# Nanobody design against an NTF2-related export protein

Target, the NTF2-related export protein from Mycosphaerellaceae: MADPAATATPFLERYFTTFDFGSRATLEGFYTSSSRLTFEDTTCTGASEIVPFLFEAPKQLEHKRAKTVVDEIGSGGNLSVLVTGLLEFGKRGTTSKFATSLVLGRKEGGTDGEERWVILSQIISISFDGSEEVDMDD

Starting nanobody, numbered sequentially along its chain: QVQLVETGGGLVQAGGSLRLSCATSGFIFRLRTMGWYRQAPGKERELVASITSGGSTKYADSVKGRFTISRDNAKNTISLEMNSLKPDDTAVYYCNILGPWTAFYDNWGQGTQVTVSS

Backbone model:
């Protein structure tokens, strides 16, 4: 793969646009039945658990991405992605630092000329630091 | 949307027992880690016990061995058995979802008062 970051960027833009501004029910298309998402002590397996869990996130939430790092993993064409930045809650004006790591894989069974990506594995970390006090911004 | 209703508080003498219950709705209960918190007058709200979706529990040192958290996924409830109560356990007790989404929600219920007299 010539440029993993350029490959992942359109996928990440669709994902976060859907999460922040779209219908979260349609996030189902980003996962498979064997995808895993871990958020602190909670691990969801499959789109059927993951999407309802993400649906519970605050409705007026925005990912303000600061940085994305992408690398190929192995010879199978999977991508390791780290996104870091701020979560902003529009009505309250609070922000928290976030990181999400994703492993992206190619969707099996596709026959059109367009490559499709899915999230195979995801970890979400959000820092509320100071023992549940929102930290001061920079 | 999210509703959390705490019951079971009351006045007891030191050494007594109480059982608190938390009825929940408006979220996918079986997937969430849940916790019991307490807030004494003039103090910050503190986590006293938590239970993961898989049933693993954690306790604050001040209540370990005396309090037991449990969950019932069929009824969407959590409970707190409180034994060997001390005056220092006097507080309003709250349940809530434990985890990153909690900081973004103002889901707190009315709580239930526990008063332990000497």
């Amino acid at each position: 793969m010539a440029d993993p970051a350029a490959t992942a960027t359109p996928f990440l833009e669709r994902y976060f646009t859907t999460f922040d501004f779209g219908s979260r029910a349609t996030l189902e298309g980003f996962y498979t039945s064997s995808s895993r998402l871990t958020f602190e002590d909670t691990t969801c397996t499959g789109a059927s658990e993951i999407v309802p869990f993400l649906f519970e996130a605050p409705k007026q939430l925005e990912h303000k991405r600061a940085k994305t790092v992408v690398d190929e993993i192995g010879s199978g064409g999977n991508l390791s992605v780290l996104v870091t930045g701020l979560l902003e809650f529009g009505k309250r004006g609070t922000t928290s630092k976030f990181a999400t790591s994703l492993v992206l894989g190619r969707k099996e069974g596709g026959t059109d000329g367009e490559e499709r990506w899915v999230i195979l594995s995801q970890i979400i970390s959000i820092s509320f630091d100071g023992s549940e006090e929102v930290d001061m911004d920079d | 949307q999210v509703q959390l209703v705490e019951t079971g508080g009351g006045l007891v003498q030191a050494g007594g027992s109480l059982r608190l219950s938390c009825a929940t709705s408006g979220f996918i209960f079986r997937l969430r880690t849940m916790g019991w918190y307490r807030q004494a007058p003039g103090k910050e709200r503190e986590l006293v016990a938590s239970i993961t979706s898989g049933g693993s529990t954690k306790y604050a040192d001040s209540v370990k061995g005396r309090f037991t958290i449990s969950r019932d996924n069929a009824k969407n409830t959590i409970s707190l058995e409180m034994n060997s109560l001390k005056p220092d356990d006097t507080a309003v007790y709250y349940c809530n979802i434990l985890g990153p989404w909690t900081a973004f929600y103002d889901n707190w219920g009315q709580g239930t008062q526990v008063t332990v007299s000497s």

All structures and outcomes here came from computed predictions of the interface, not from measurements of affinity.

1. T33S trimmed a CDR1 threonine that only grazed target Asp41 and Thr42. The predicted effect was neutral, and the starting design remained the running best. The variant could not be placed with confidence, leaving the serine's contacts unknown.

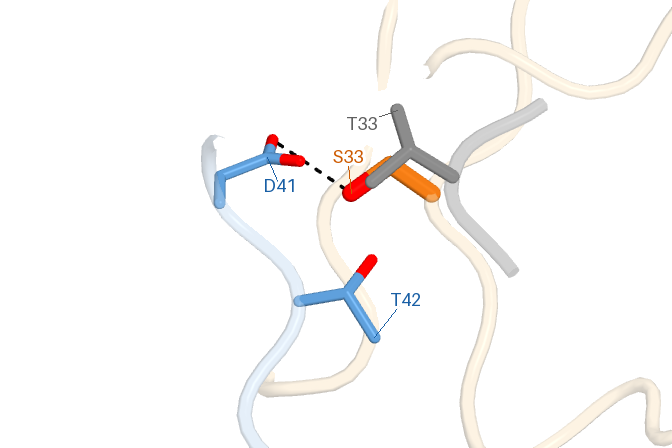
T33S, with the old side chain in gray, the new one in orange, and target Asp41 and Thr42 in blue. Only one of the repeated predictions is pictured each time, with dashes for its possible hydrogen bonds; the text goes by what most predictions agree on, which may be fewer bonds.

2. I28G/L31F changed two CDR1 residues: Ile28 lay against target Pro52 and Leu31 against Glu49, and their backbones hydrogen-bonded to target Glu56 and Thr42, respectively. The pair was expected to hurt and was dropped. No reliable pose emerged; lost packing at glycine or crowding by phenylalanine could have been responsible.

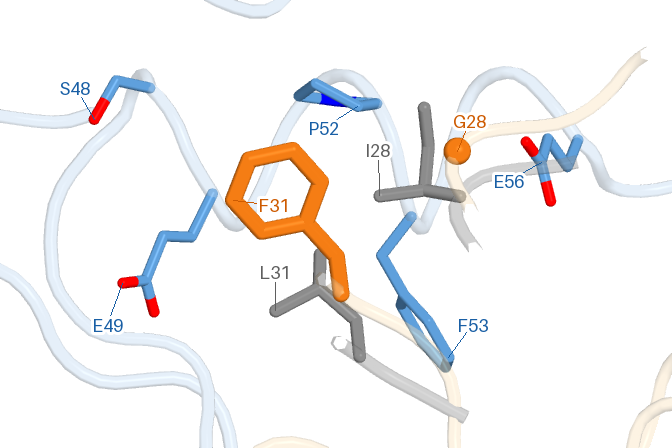
I28G/L31F with target Glu49, Pro52, Phe53 and Glu56.

3. F27L/F104K replaced CDR1 Phe27, which brushed target Glu56, and CDR3 Phe104, which sat among target Pro58, Phe89, Ser96, Ile126 and Phe128. The predicted effect was negative, so neither was kept. The pose was uncertain, but a charged lysine would plausibly suit that largely hydrophobic patch poorly, and F27L may also have contributed.

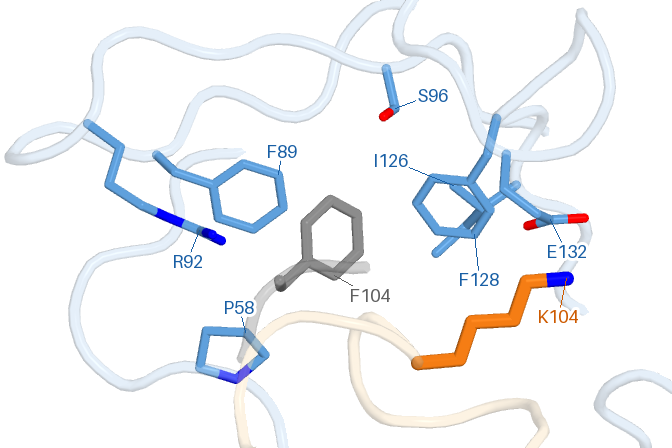
F104K laid onto the earlier design's pose, with target Pro58, Phe89, Ile126 and Phe128.

4. F104W/Y105N altered the same Phe104 and its neighbor Tyr105, which touched target Pro58 and hydrogen-bonded to the backbone of Glu56 and Ala57. Expected to help greatly, this design became the running best. Trp104 met target Pro58, Phe89 and Phe128, and Asn105 retained the Glu56 bond, although two CDR1 backbone hydrogen bonds disappeared. The pair may have fitted CDR3 better to the surface, but neither mutation could be credited alone.

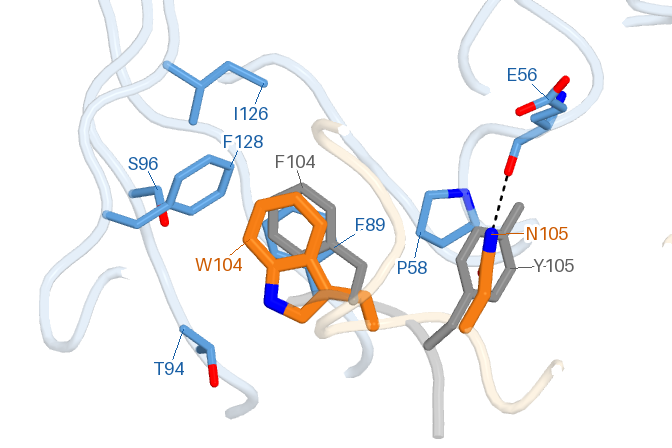
F104W/Y105N with target Glu56, Pro58, Phe89 and Phe128.

5. L31H/I97Y exchanged binder Leu31, which rested on target Glu49, and CDR3 Ile97, which scarcely reached target Glu56. The predicted effect was strongly negative, and the running best stood. With no dependable pose, contacts offered no explanation, though both designs that put a ring at position 31 had fared worse.

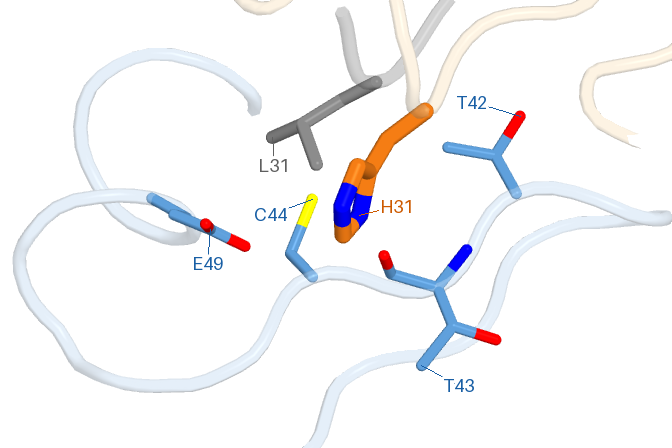
L31H with target Thr42, Thr43, Cys44 and Glu49.

6. W104M put methionine in place of the binder tryptophan lying against target Pro58, Phe89 and Phe128. It was expected to help and was carried forward. Met104 kept those partners while the pose shifted: binder Val2 reached target Glu56, Pro100 reached Phe53, and Trp101 gained a hydrogen bond to the Phe53 backbone but left Ile126. A flexible hydrophobic chain may have settled into the patch more easily than a rigid ring.

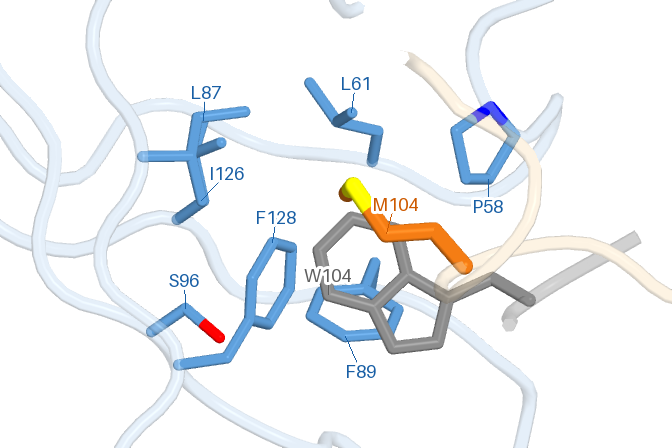
W104M with target Pro58, Leu61, Leu87, Phe89 and Phe128.

7. G99S/N105H changed CDR3 Gly99, in marginal contact with target Glu40, and Asn105, which bonded to the target's Glu56 backbone and touched Pro58. The design was expected to hurt badly and was set aside. Ser99 found no lasting partner and His105 kept the asparagine's contacts, while the recently gained Val2 and Pro100 contacts vanished. Losing glycine may have strained the loop, though histidine's bulk could not be excluded.

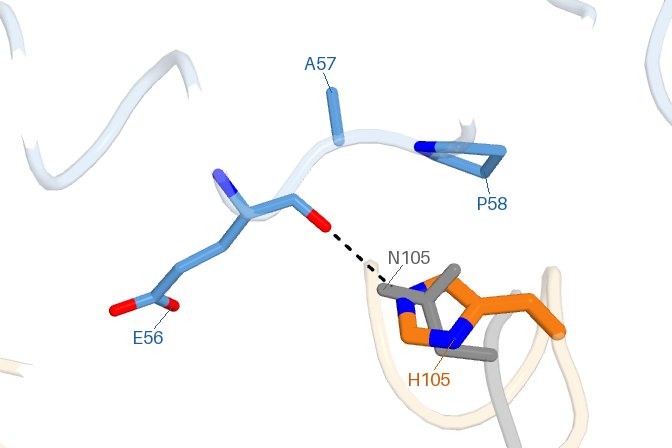
N105H with target Glu56, Ala57 and Pro58.

8. T33S/P100V replaced binder Thr33, by now hydrogen-bonded to target Asp41, and Pro100, which lay on target Phe39, Glu40 and Phe53. The predicted effect was positive, making this the running best. In a shifted pose, Ser33 kept its bond, and Val100 touched target Glu40, Ile126 and Phe128 while forming a backbone hydrogen bond to Glu40. Binder Arg32 gained a bond to target Thr42, and binder Leu47 and Lys58 reached Met136. Valine has the backbone NH that proline lacks, a plausible advantage, but P100V was not tested alone.

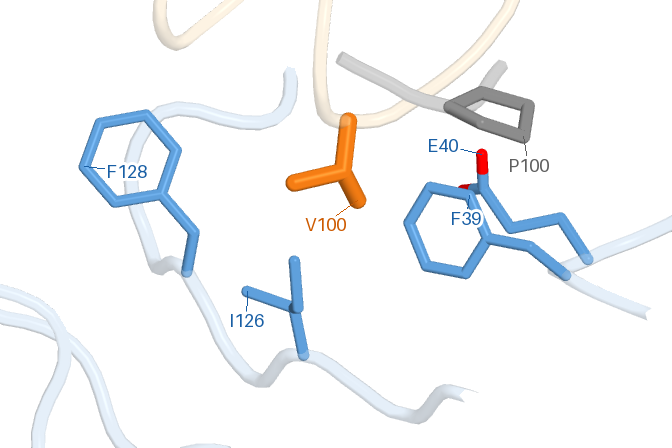
P100V, with the old binder laid onto the new pose, beside target Phe39, Glu40, Ile126 and Phe128.

9. R32G/V100Y enlarged that valine and removed the side chain of CDR1 Arg32, which bonded to target Thr42, lay on Phe53 and formed a salt bridge with Glu56. A large negative effect was predicted, and both mutations were discarded. No trustworthy pose was found; the missing arginine contacts, crowding by tyrosine, or both were likely causes.

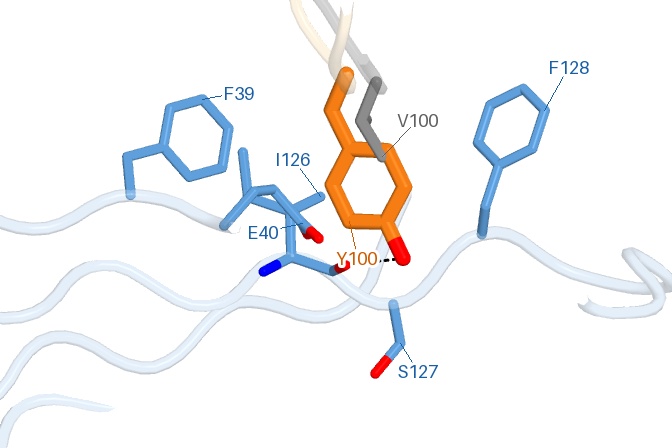
V100Y with target Phe39, Glu40, Ile126 and Phe128.

10. R30N/V100Q changed CDR1 Arg30, salt-bridged to target Glu49, and Val100, beside target Glu40, Ile126 and Phe128. The pair was expected to hurt severely and was not kept. Asn30 had no stable contact, whereas Gln100 preserved the Glu40 bond and added one to the Ile126 backbone. That addition apparently could not offset losing the salt bridge, placing an amide among hydrophobic residues, or both.

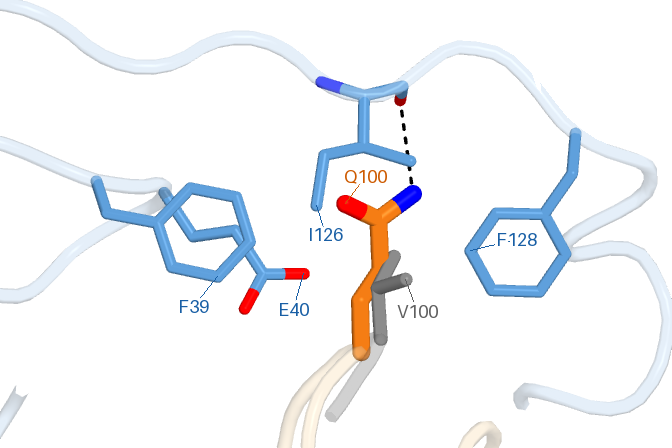
V100Q with target Phe39, Glu40, Ile126 and Phe128.

11. M104F restored the original residue where binder Met104 now touched target Pro58, Phe89, Ile126 and Phe128. The predicted effect was sharply negative, so methionine stayed. Phe104 contacted target Phe89, Thr94 and Phe128 but missed Pro58 and Ile126, and binder Ala103 lost Phe128. Together with design 6, this suggested that a pliable chain fitted here better than an aromatic one.

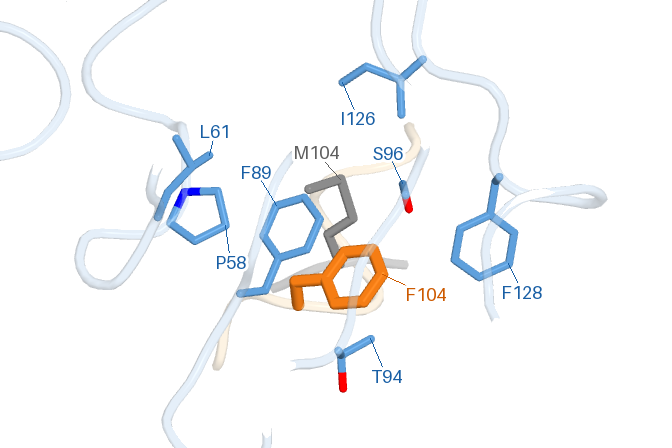
M104F with target Pro58, Phe89, Thr94, Ile126 and Phe128.

12. W101F shrank the CDR3 tryptophan that spanned target Phe39, Phe53, Leu54, Glu56, Ala57 and Pro58. It was expected to hurt greatly, and tryptophan was retained. The variant's placement was uncertain, but a single ring probably could not cover the surface that the larger indole did.

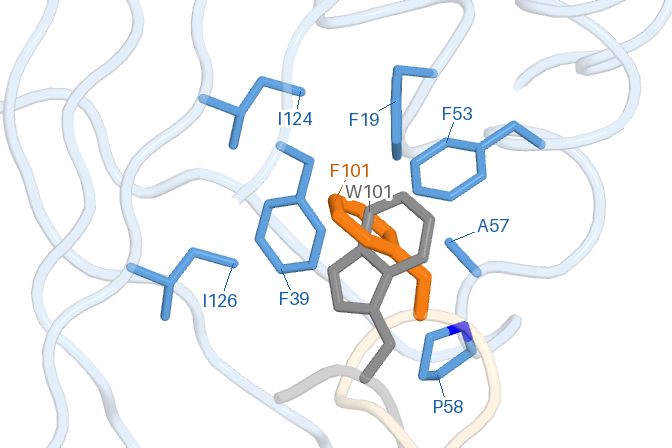
W101F with target Phe39, Phe53, Ala57 and Pro58.

13. K58E/Y59V altered CDR2, where Lys58 lay along target Met136, Asp137 and Asp138, and Tyr59 shared a backbone-to-backbone hydrogen bond with Asp137. Little change was predicted, and the running best was unchanged. Neither new residue held a steady contact, and binder Leu47 lost Met136, suggesting that these contacts with the target's tail contributed little.

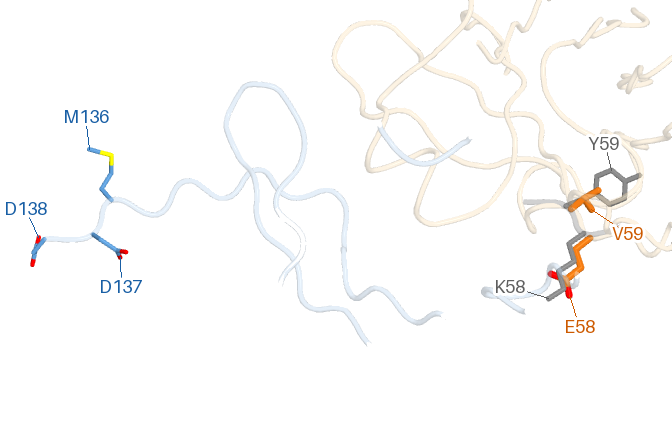
K58E/Y59V with target Met136, Asp137 and Asp138.

14. S33Y replaced the CDR1 serine hydrogen-bonded to target Asp41. Its predicted effect was large and negative, so serine remained. Tyr33 leaned against Asp41 without the bond. Serine and threonine had both made it, so the site probably favored a hydroxyl close to the backbone.

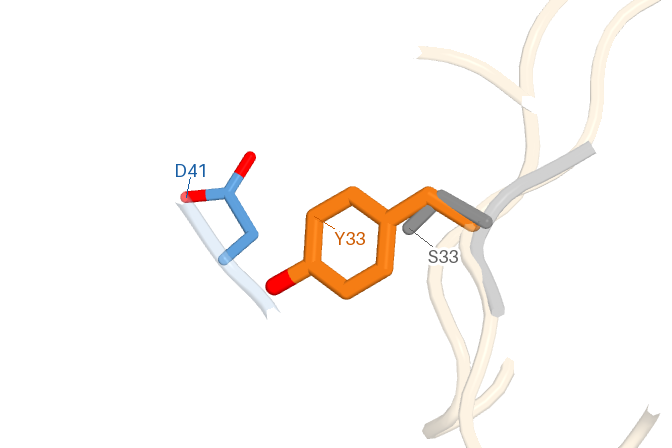
S33Y with target Asp41.

15. Y59D/W101V changed binder Tyr59, bonded to the target's Asp137 backbone, and Trp101, nestled between target Phe39 and the stretch from Phe53 to Pro58. This design was expected to hurt substantially and was dropped. The pose moved, Val101 only skimmed target Phe39 and Glu56, and binder residues 47, 58 and 59 lost tail contacts. Designs 12 and 13 pointed to the missing tryptophan as the likelier cause.

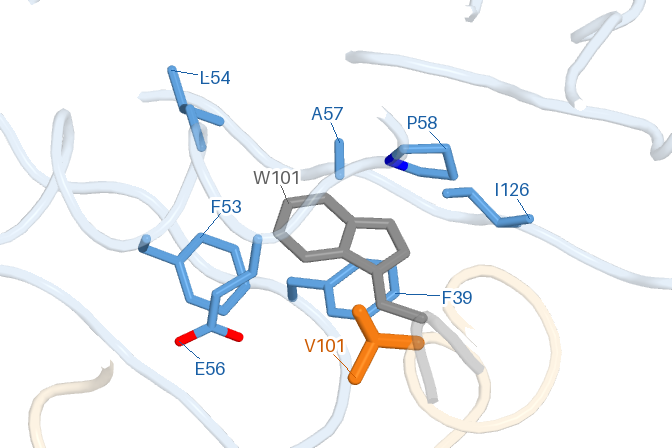
W101V with target Phe39, Phe53, Glu56 and Pro58.

16. Y59F removed the hydroxyl from binder Tyr59, whose backbone paired with that of target Asp137. It was expected neither to help nor to hurt and was not adopted. Phe59 made the same bond, consistent with an interaction that had no use for the hydroxyl.

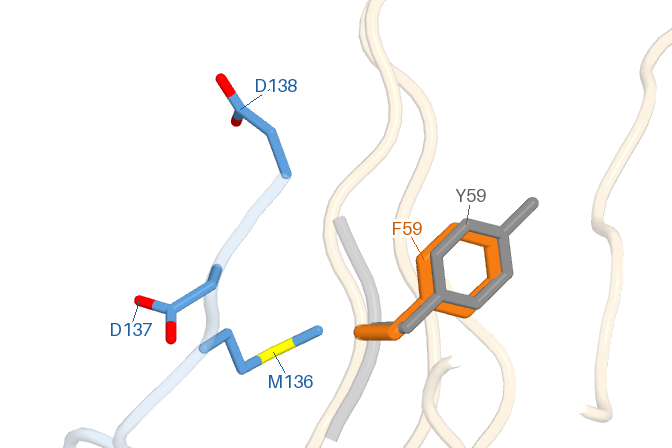
Y59F with target Met136, Asp137 and Asp138.

17. R32N shortened and neutralized the CDR1 arginine that engaged target Thr42, Phe53 and Glu56. The predicted effect was strongly negative, and arginine stayed. No pose could be assigned reliably, but asparagine presumably lacked the reach and charge to serve those partners, as glycine would have in design 9.

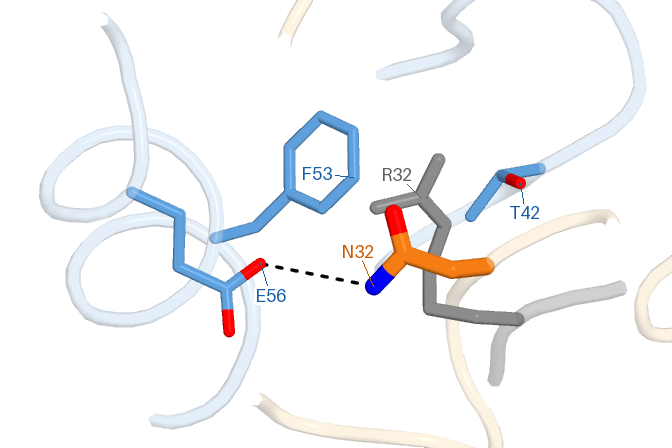
R32N with target Thr42, Phe53 and Glu56.

18. A103L enlarged a CDR3 alanine resting on target Phe128 and Ser131. The prediction was essentially unchanged, so the running best held. Leu103 touched target Phe128 and Glu132, suggesting room for a larger side chain but little reward for it.

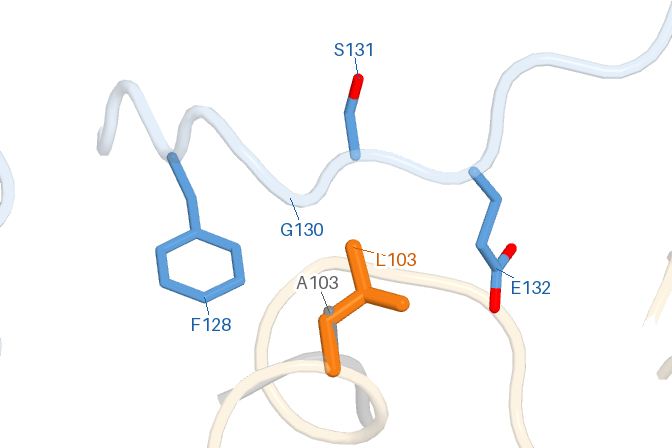
A103L with target Phe128, Gly130, Ser131 and Glu132.

The overall best was design 8, which carried T33S/P100V/F104M/Y105N and had a confidently modelled interface, predicted to be far better than that of the starting nanobody.

Final sequence: QVQLVETGGGLVQAGGSLRLSCATSGFIFRLRSMGWYRQAPGKERELVASITSGGSTKYADSVKGRFTISRDNAKNTISLEMNSLKPDDTAVYYCNILGVWTAMNDNWGQGTQVTVSS

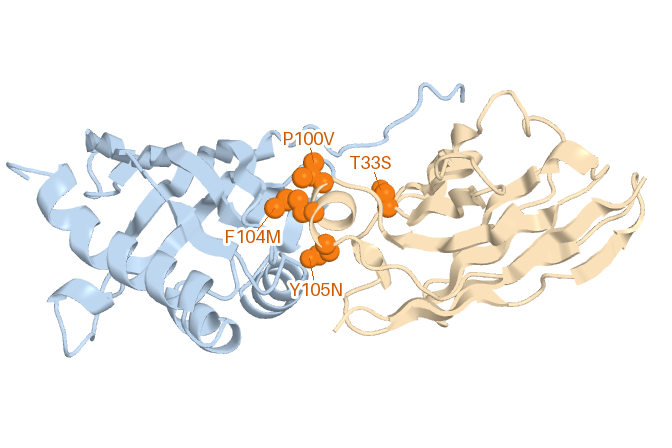
The final complex, with the target in pale blue, the binder in pale orange and the side chains that differ from the start as orange spheres.

The predictions favored a binder whose CDR3 covered the target's hydrophobic surface with closely fitted side chains. They preferred tryptophan at 101, against target Phe39, Phe53 and Pro58, and flexible methionine at 104, against target Pro58, Phe89, Ile126 and Phe128. Compact Val100 and Asn105 supplied hydrogen bonds to target Glu40 and the Glu56 backbone, although each arrived with a second mutation.

In CDR1, the predictions favored polar partners for the target's acidic residues: a long, positive Arg32 for Glu56 and a small hydroxyl side chain at 33 for Asp41. Keeping binder Ile28, Arg30 and Leu31 around target Glu49, and Gly99 in CDR3, also looked prudent, on evidence from paired mutations only.

The clearest changes to avoid were shrinking binder Trp101, shortening Arg32, placing a bulky ring at 33 and returning an aromatic residue to 104. Lysine at 104 and tyrosine or glutamine at 100 were also suspect. Binder positions 58 and 59, facing the target's tail, and position 103 tolerated some substitutions but offered no predicted gain.